A histidine stands out from one helix of the target, a bacterial carboxyltransferase domain-containing protein. The site around it combines leucines and alanines, which offer nonpolar surface, with negatively charged aspartates. The binder is a helical miniprotein of 87 residues.

Target sequence: MLHVLPGPRDDWFTADALHTLLTEPYTVTPDSDRVGMRLDGPALERARSGELPSEGMVGGALQVPPTGRPILFLADHPVTGGYPVIAVVRREDLGAAAQARPGDALHFRLA

Starting binder: SLLVEREIEKITKEAVALMKKKGIKEEEINPENIKEIFRIRLKKGFESYEELVSFGEKLAAKKGMDSEMALIILIMFIKLQRRLRNQ

Predicted starting complex, target first:
């Protein structure tokens, strides 16, 4: 349903993690706020460890904290973030993403 | 170049390993064909995301190509290009 581009730090994730993102559903959790939607699903495995310098954040970014569970940032996203971004939802799909409610399943595809 | 070929060898081994992990049978996996796909596509390069998507669609439509295998090849090509750009 949602089309993504590889994120600026997709090199921080294994090929298996990217495949998982593209083949498994992710469920919107009630913990979502105006900053982003917290998604539940298979953990996205990192290929690297260590500290990532703070980077500029964009709407549609799928940021992955150490838990491996992505956060989808929307229009009210913070200016910067400190966790790696695996993929970015295309601008054309952000309206549909913003309509998702807790319990909805999101599916990601390379577009 | 020797550097590019070394990276193709590495990424192909990773692609084969992921294919096996995802249940693709070893007799269905042709590492030399995968390497040649990467060589041909690297010569073409890409400037837009549409070109990457088109590559993935052509792979998936290829006769005898498993759609799971095509997705893995596309993923590994994305990683290959990033590794080469970081060289």
């Amino acid at each position: 349903m949602l089309h993504v581009l590889p994120g600026p730090r997709d090199d921080w994730f294994t090929a298996d993690a990217l495949h998982t993102l593209l083949t498994e559903p992710y469920t919107v959790t009630p913990d979502s706020d105006r900053v982003g939607m917290r998604l539940d699903g298979p953990a996205l495995e990192r290929a690297r460890s260590g500290e990532l310098p703070s980077e500029g954040m964009v709407g549609g970014a799928l940021q992955v904290p150490p838990t491996g569970r992505p956060i989808l940032f929307l229009a009210d996203h913070p200016v910067t973030g400190g966790y790696p971004v695996i993929a970015v939802v295309r601008r054309e799909d952000l309206g549909a993403a913003a309509q998702a409610r807790p319990g909805d399943a999101l599916h990601f595809r390379l577009a | 170049s020797l550097l590019v070929e070394r990276e193709i060898e590495k990424i192909t081994k990773e692609a084969v390993a992921l294919m096996k992990k995802k249940g693709i049978k070893e007799e269905e996996i042709n590492p030399e064909n995968i390497k040649e796909i990467f060589r041909i596509r690297l010569k073409k390069g890409f400037e837009s995301y549409e070109e990457l998507v088109s590559f993935g669609e052509k792979l998936a439509a290829k006769k005898g190509m498993d759609s799971e295998m095509a997705l893995i090849i596309l993923i590994m090509f994305i990683k290959l290009q990033r590794r080469l750009r970081n060289q």

Every structure and every effect on binding here comes from a structure prediction model, not from measurement. Each round edits the parent, meaning the best design so far, and is compared with it.

## Round 1: position 49

Problem: What does Tyr49Met, in the binder's third helix, do?

Solution: It brings a predicted gain and is carried forward. The tyrosine lies against target Leu5 and Pro6. Methionine keeps both contacts and also reaches target Ala111, while binder Val53 picks up target Leu110 and binder Arg82 leaves target Asp11. A slim, flexible chain probably suits this nonpolar patch better than a rigid ring.

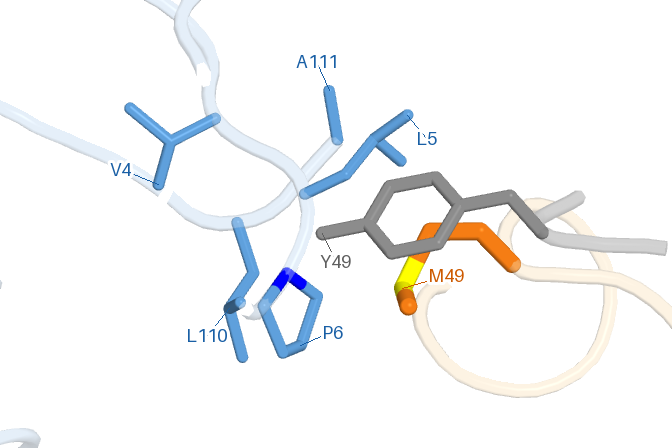
Tyr49Met near target Leu5, Pro6 and Ala111, with the old side chain gray, the new one orange and target residues blue. These views use one predicted model apiece and draw its polar contacts as dashes; the text goes by what most predictions agree on, which may be fewer bonds.

## Round 2: positions 53 and 72

Problem: How does Val53Leu + Ile72Ser, spanning the third and fourth helices, fare?

Solution: It ranks far lower. In the parent, Val53 meets target Leu110 and Ala111, and Ile72 rests on target His19. The variant cannot be placed reliably on the target. Leucine may crowd its patch, or serine may leave the histidine uncovered, but the two effects cannot be separated.

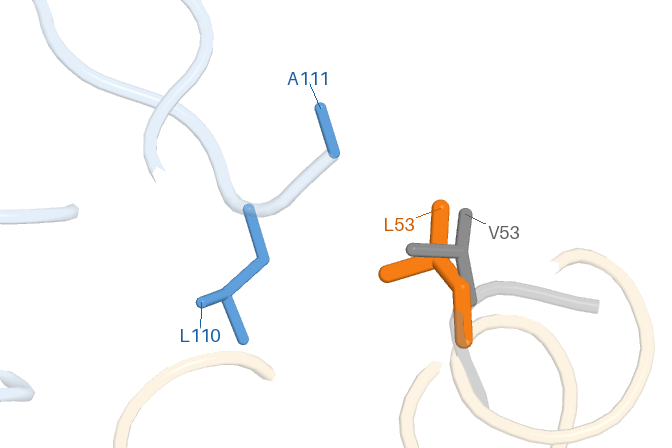
Val53Leu laid onto the parent's pose, beside target Leu110 and Ala111.

## Round 3: position 22

Problem: What follows from Lys22Ser in the first helix?

Solution: The predicted loss is large. Binder Lys22 forms a salt bridge with target Asp16 and lies against target His19, and with serine no dependable binding pose emerges. Lysine's long chain and charged tip let it do both jobs, whereas serine is probably too short for either.

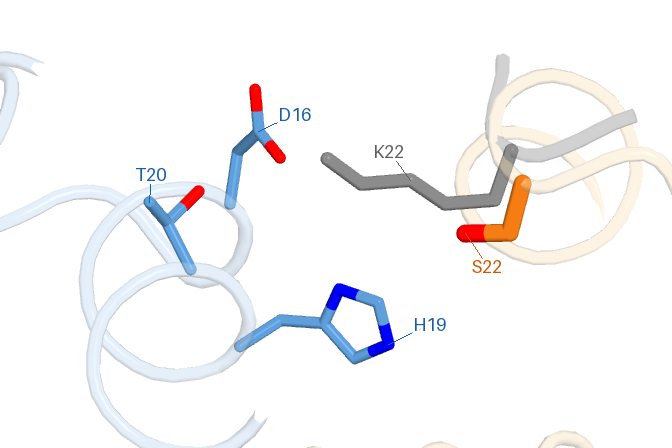
Lys22Ser with target Asp16, His19 and Thr20.

## Round 4: positions 71 and 79

Problem: Where does Leu71Glu + Lys79Arg, both in the fourth helix, rank?

Solution: It ranks far below the parent. Binder Leu71 sits against target His19, while glutamate only grazes target His19 and Leu22. Arginine keeps the lysine's hydrogen bonds to the backbone of target Asp10 and Phe13 but loses its salt bridge to Asp10. Binder Ile75 also leaves target Ala15. A charge beside nonpolar surface is a plausible cause, though neither edit is tested alone.

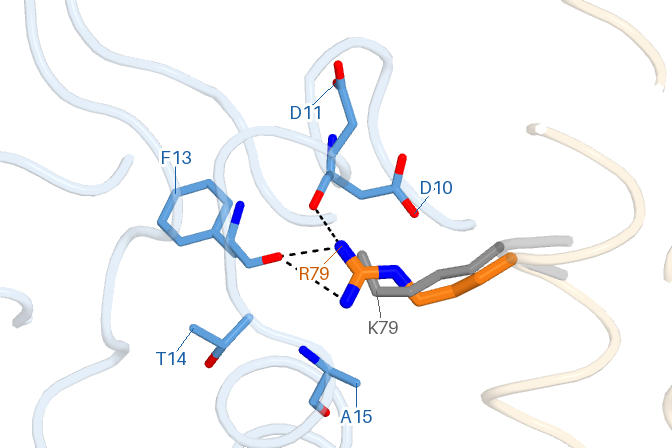
Lys79Arg near target Asp10, Phe13 and Ala15.

## Round 5: positions 21 and 68

Problem: What is the effect of Lys21Ser + Glu68Lys, in the first and fourth helices?

Solution: The pair is predicted to impair binding. Binder Lys21 makes a salt bridge with target Asp16, and binder Glu68 hydrogen-bonds to target His19. Neither replacement stays in touch with the target, so two polar links disappear together, and this round alone cannot say which matters.

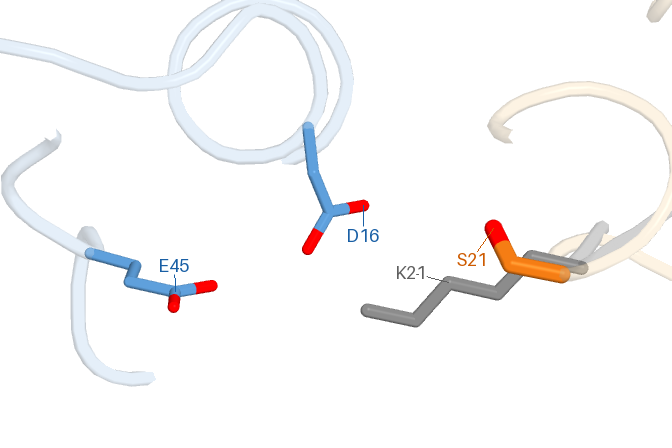
Lys21Ser with target Asp16 and Glu45.

## Round 6: position 18

Problem: How does the binder respond to Leu18Lys in its first helix?

Solution: The edit is predicted to diminish binding sharply. The leucine covers target Ala15 and Asp16, and the lysine variant finds no convincing pose. Although an aspartate is close, this position seems to need nonpolar contact, perhaps because a partly buried charge is costly.

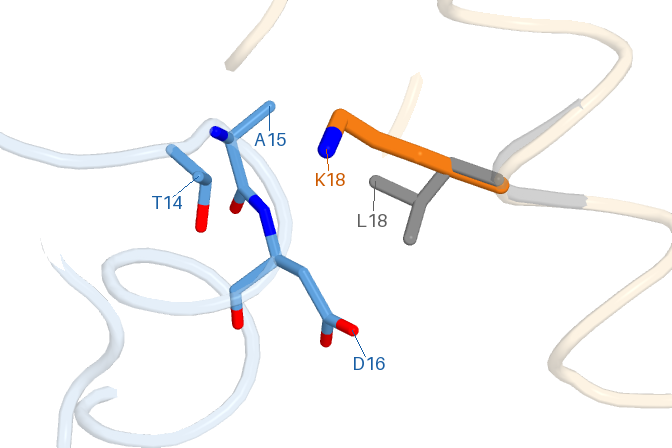
Leu18Lys superimposed on the parent's pose, near target Thr14, Ala15 and Asp16.

## Round 7: positions 71 and 75

Problem: What comes of Leu71Phe + Ile75Val, one turn apart on the fourth helix?

Solution: A large predicted loss follows. In the parent, Ile75 nestles among target Ala15, Leu18, His19 and Leu22, and Leu71 also touches the histidine. The variant's placement is too uncertain to describe. Valine may leave a gap, the phenylalanine ring may not fit, or both.

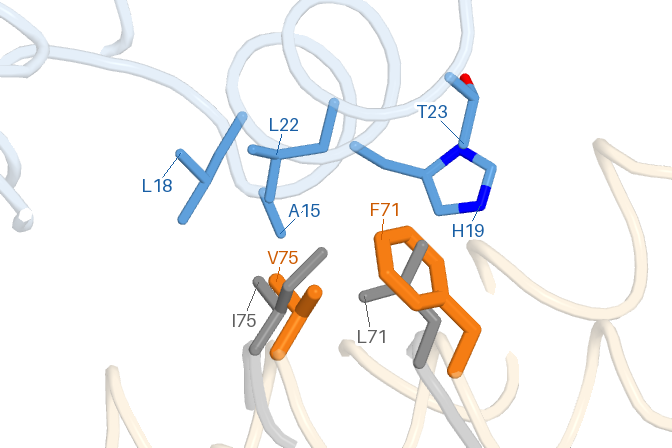
Leu71Phe + Ile75Val facing target Ala15, Leu18, His19 and Leu22.

## Round 8: positions 21 and 76

Problem: How does Lys21Tyr + Met76Asp compare with the parent?

Solution: It ranks much lower, with no trustworthy pose. Tyrosine cannot reproduce the lysine's salt bridge to target Asp16. On the fourth helix, aspartate puts a negative charge where methionine touches target Ala15. Both edits make the binder more negative near an acidic part of the target, which may explain the result.

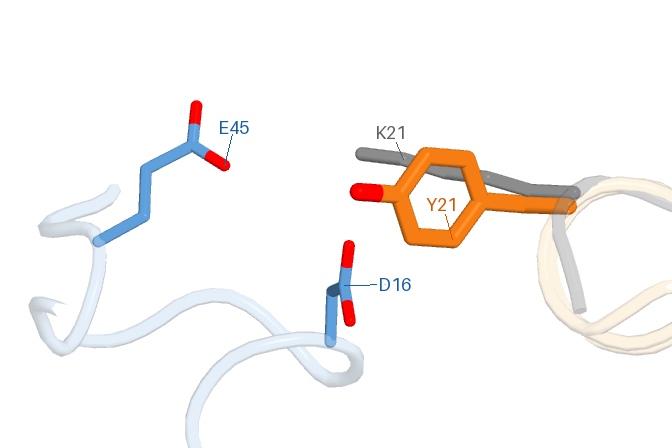
Lys21Tyr laid onto the parent's pose, with target Asp16 and Glu45.

## Round 9: position 68

Problem: What does Glu68Lys do by itself?

Solution: It is predicted to be harmless, ranking about level, and the parent stays. The glutamate's hydrogen bond and packing with target His19 vanish, and lysine forms no lasting contact in their place. That link appears dispensable, which points to Lys21Ser as the likely source of the loss in round 5.

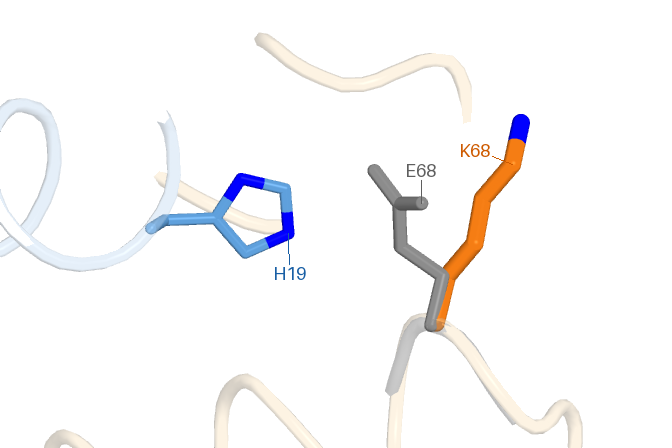
Glu68Lys beside target His19.

## Round 10: position 18

Problem: What happens with Leu18Phe in the binder?

Solution: The design ranks lower. Phenylalanine keeps the leucine's contacts with target Ala15 and Asp16 and adds target His19. However, binder Lys21, Met49 and Ile72 lose their packing against target Asp16, Ala111 and His19, respectively. The larger ring seems to gain its contact at the expense of the wider fit.

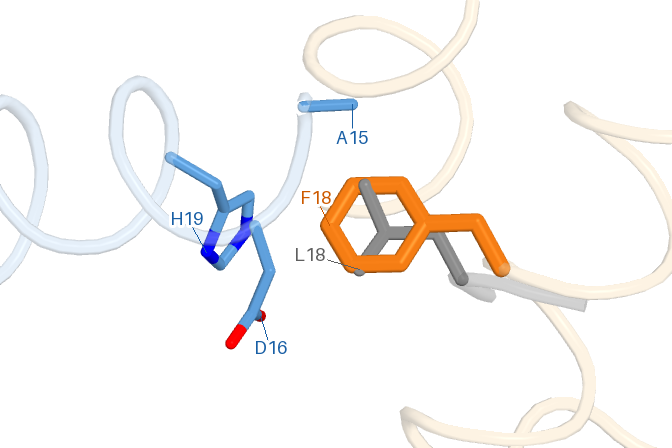
Leu18Phe against target Ala15, Asp16 and His19.

## Round 11: positions 21 and 68

Problem: How does Lys21Arg + Glu68Pro turn out?

Solution: The combination is predicted to be harmful. Arginine preserves the salt bridge with target Asp16 but not the lysine's packing, and proline gives up contact with target His19. Binder Lys79 loses its backbone hydrogen bond to target Asp10, while binder Arg82 gains contact with target Asp11. Since round 9 suggests the glutamate is dispensable, proline's strain on the helix or arginine's different shape may be responsible.

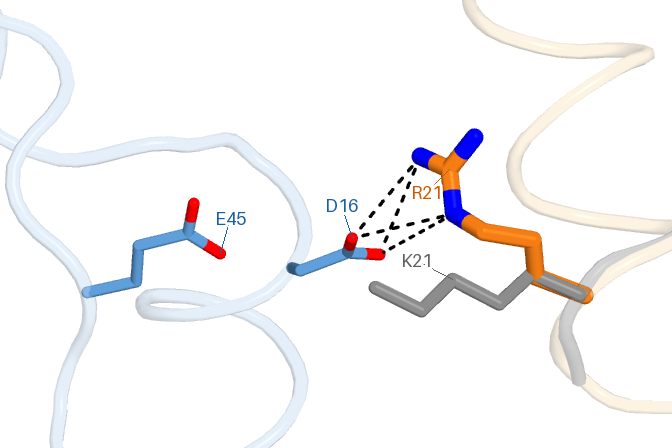
Lys21Arg with target Asp16 and Glu45.

## Round 12: positions 53 and 71

Problem: What is predicted for Val53Trp + Leu71Gln?

Solution: It is predicted to impair binding severely, and no reliable complex emerges. Tryptophan is far bulkier than the valine that fits against target Leu110 and Ala111. Glutamine brings a polar amide where leucine meets target His19. Either could spoil the fit.

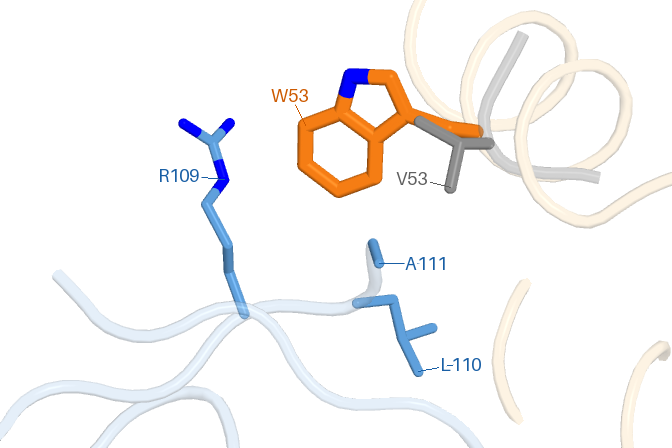
Val53Trp near target Arg109, Leu110 and Ala111.

## Round 13: positions 75 and 82

Problem: Where does Ile75Leu + Arg82Ile, both in the fourth helix, leave the design?

Solution: It ranks far lower. The new leucine still meets target Leu18, His19 and Leu22 but misses Ala15. Binder Arg82 hydrogen-bonds to the backbone of target Pro6 and Gly7 and lies along Asp10, whereas isoleucine only brushes that aspartate. Losing the hydrogen bonds looks like the greater change, although the altered branching at position 75 may contribute.

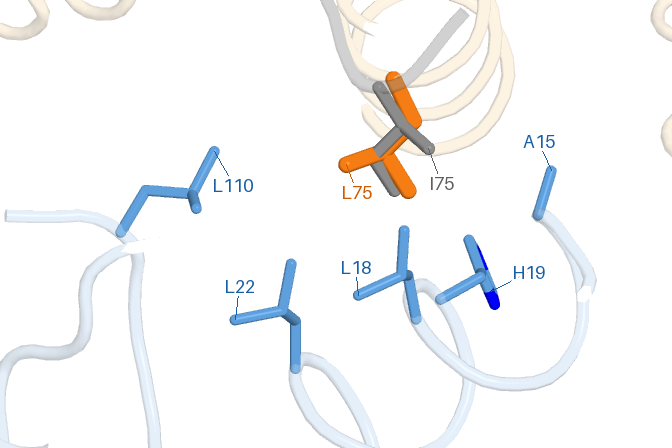
Ile75Leu among target Ala15, Leu18, His19 and Leu22.

## Round 14: position 71

Problem: What does Leu71Ile, an exchange of isomers, do?

Solution: It gives a predicted loss. Leucine rests on target His19, while isoleucine only skims target His19 and Thr23. Binder Lys79 also loses its hydrogen bond to the backbone of target Asp10. With size and nonpolar character unchanged, shape is the likely reason, since isoleucine branches closer to the backbone.

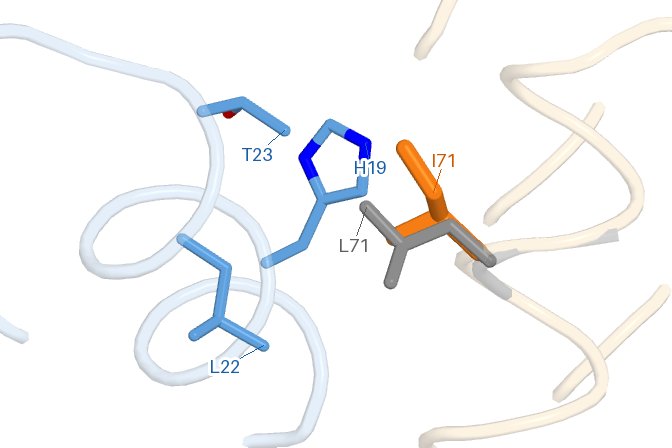
Leu71Ile beside target His19, Leu22 and Thr23.

## Round 15: positions 68 and 79

Problem: How does Glu68Lys + Lys79Ala fare?

Solution: Predicted binding is essentially unchanged, and the parent is kept. Alanine gives up the lysine's hydrogen bonds to the backbone of target Asp10 and Phe13, its salt bridge with Asp10 and its packing against Asp10 and Ala15. Binder position 68 again leaves target His19, and binder Met49 leaves target Ala111. The contacts do not explain why this costs so little.

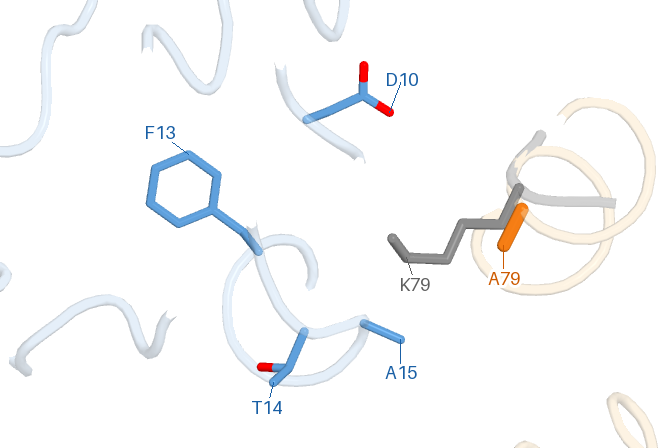
Lys79Ala near target Asp10, Phe13 and Ala15.

## Round 16: positions 53 and 71

Problem: What results from Val53Leu + Leu71His?

Solution: The predicted loss is large, and the binder's position becomes uncertain. Leucine adds bulk where valine meets target Leu110 and Ala111, and a polar ring replaces the leucine against target His19. Every variant that enlarges position 53 ranks far lower, but each carries a second edit, so crowding remains an inference.

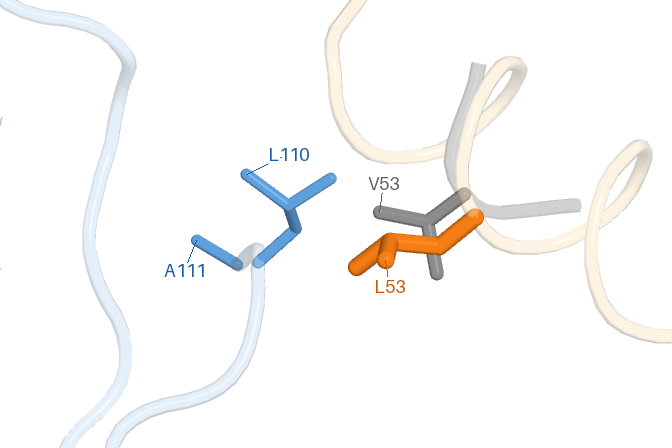
Val53Leu with target Leu110 and Ala111.

## Round 17: positions 57 and 68

Problem: What do the charge reversals Glu57Lys + Glu68Arg, in the third and fourth helices, do?

Solution: They are predicted to boost binding greatly, and both are carried forward. Binder Glu57 has no lasting target contact, whereas lysine hydrogen-bonds to the backbone of target Ala111. Arginine gives up the glutamate's link to target His19 and forms no stable replacement.

Binder Glu50 and Val53 now touch target Leu5, and binder Leu71 reaches target Leu22. In exchange, binder Met49 and Val53 leave target Ala111, and binder Lys21 keeps only its salt bridge to target Asp16. The new hydrogen bond may help, as may extra positive charge facing an acidic target, but neither edit is isolated.

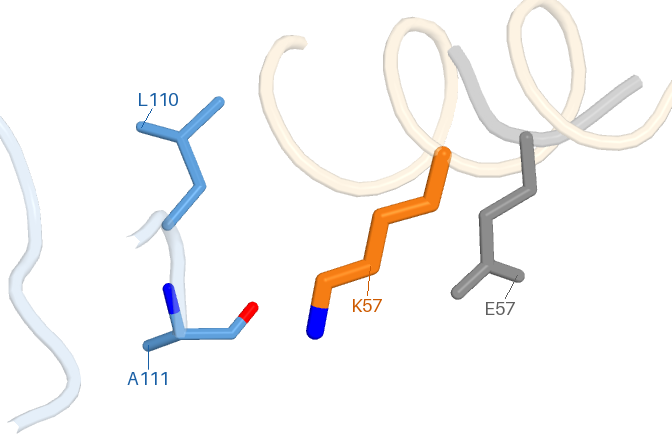
Glu57Lys beside target Leu110 and Ala111.

## Round 18: positions 78 and 82

Problem: How does Ile78Gln + Arg82Met, in the fourth helix, compare with the new parent?

Solution: It ranks far lower and has no dependable pose. In this parent, Ile78 makes only glancing contact with target Asp10. Binder Arg82 forms a salt bridge with that aspartate, hydrogen-bonds to the backbone of target Pro8 and touches target Asp11. Methionine cannot supply those polar links, so losing the arginine is the likelier cause, though glutamine may share in it.

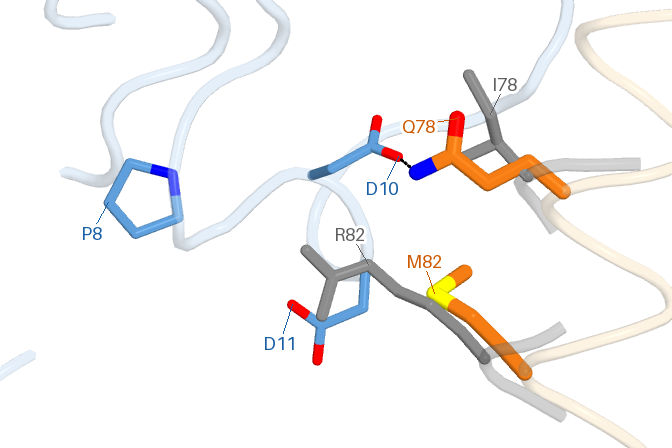
Ile78Gln + Arg82Met near target Pro8, Asp10 and Asp11.

## The resulting design

The best design is that of round 17. It carries Tyr49Met + Glu57Lys + Glu68Arg and ranks far higher than the start, with a confidently predicted interface.

Final binder: SLLVEREIEKITKEAVALMKKKGIKEEEINPENIKEIFRIRLKKGFESMEELVSFGKKLAAKKGMDSRMALIILIMFIKLQRRLRNQ

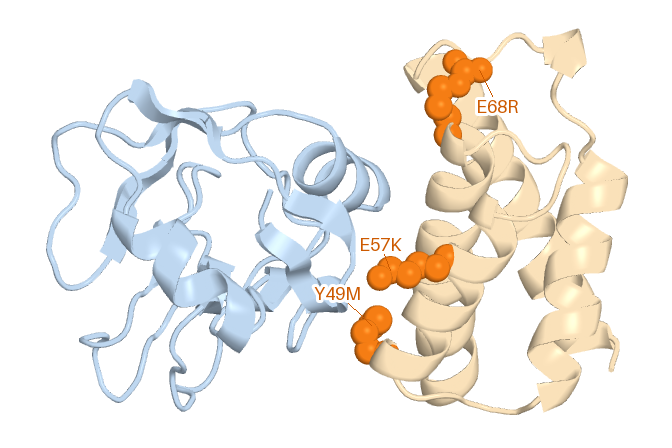
The whole final complex, with the target pale blue, the binder pale orange and side chains that differ from the start as orange spheres.

## What does this target want from a binder?

The predictions favor closely fitted nonpolar side chains against the target helix bearing Ala15, His19 and Leu22. Leucine is preferred at binder positions 18 and 71, where single edits rank lower. Binder Ile72, Ile75 and Met76 complete this surface, although the evidence for them comes from paired edits.

Around that core, the predictions favor long, positive side chains. Binder Lys22, and probably Lys21, matter opposite target Asp16, and Arg82 appears to matter at target Asp10 and the nearby backbone. Binder Glu68 and Lys79, despite their hydrogen bonds, can be replaced at little predicted cost.

Near target Leu5, Pro6, Leu110 and Ala111, the favored binder has methionine at 49, a compact valine at 53 and lysine at 57, the last tested only together with arginine at 68.

The predictions argue against a charge or an aromatic ring at binder position 18, a short side chain at 22 and altered branching at 71. Less directly, they disfavor extra bulk at 53, polar groups at 71, 72 or 76, a reshaped side chain at 75 and a nonpolar replacement for Arg82.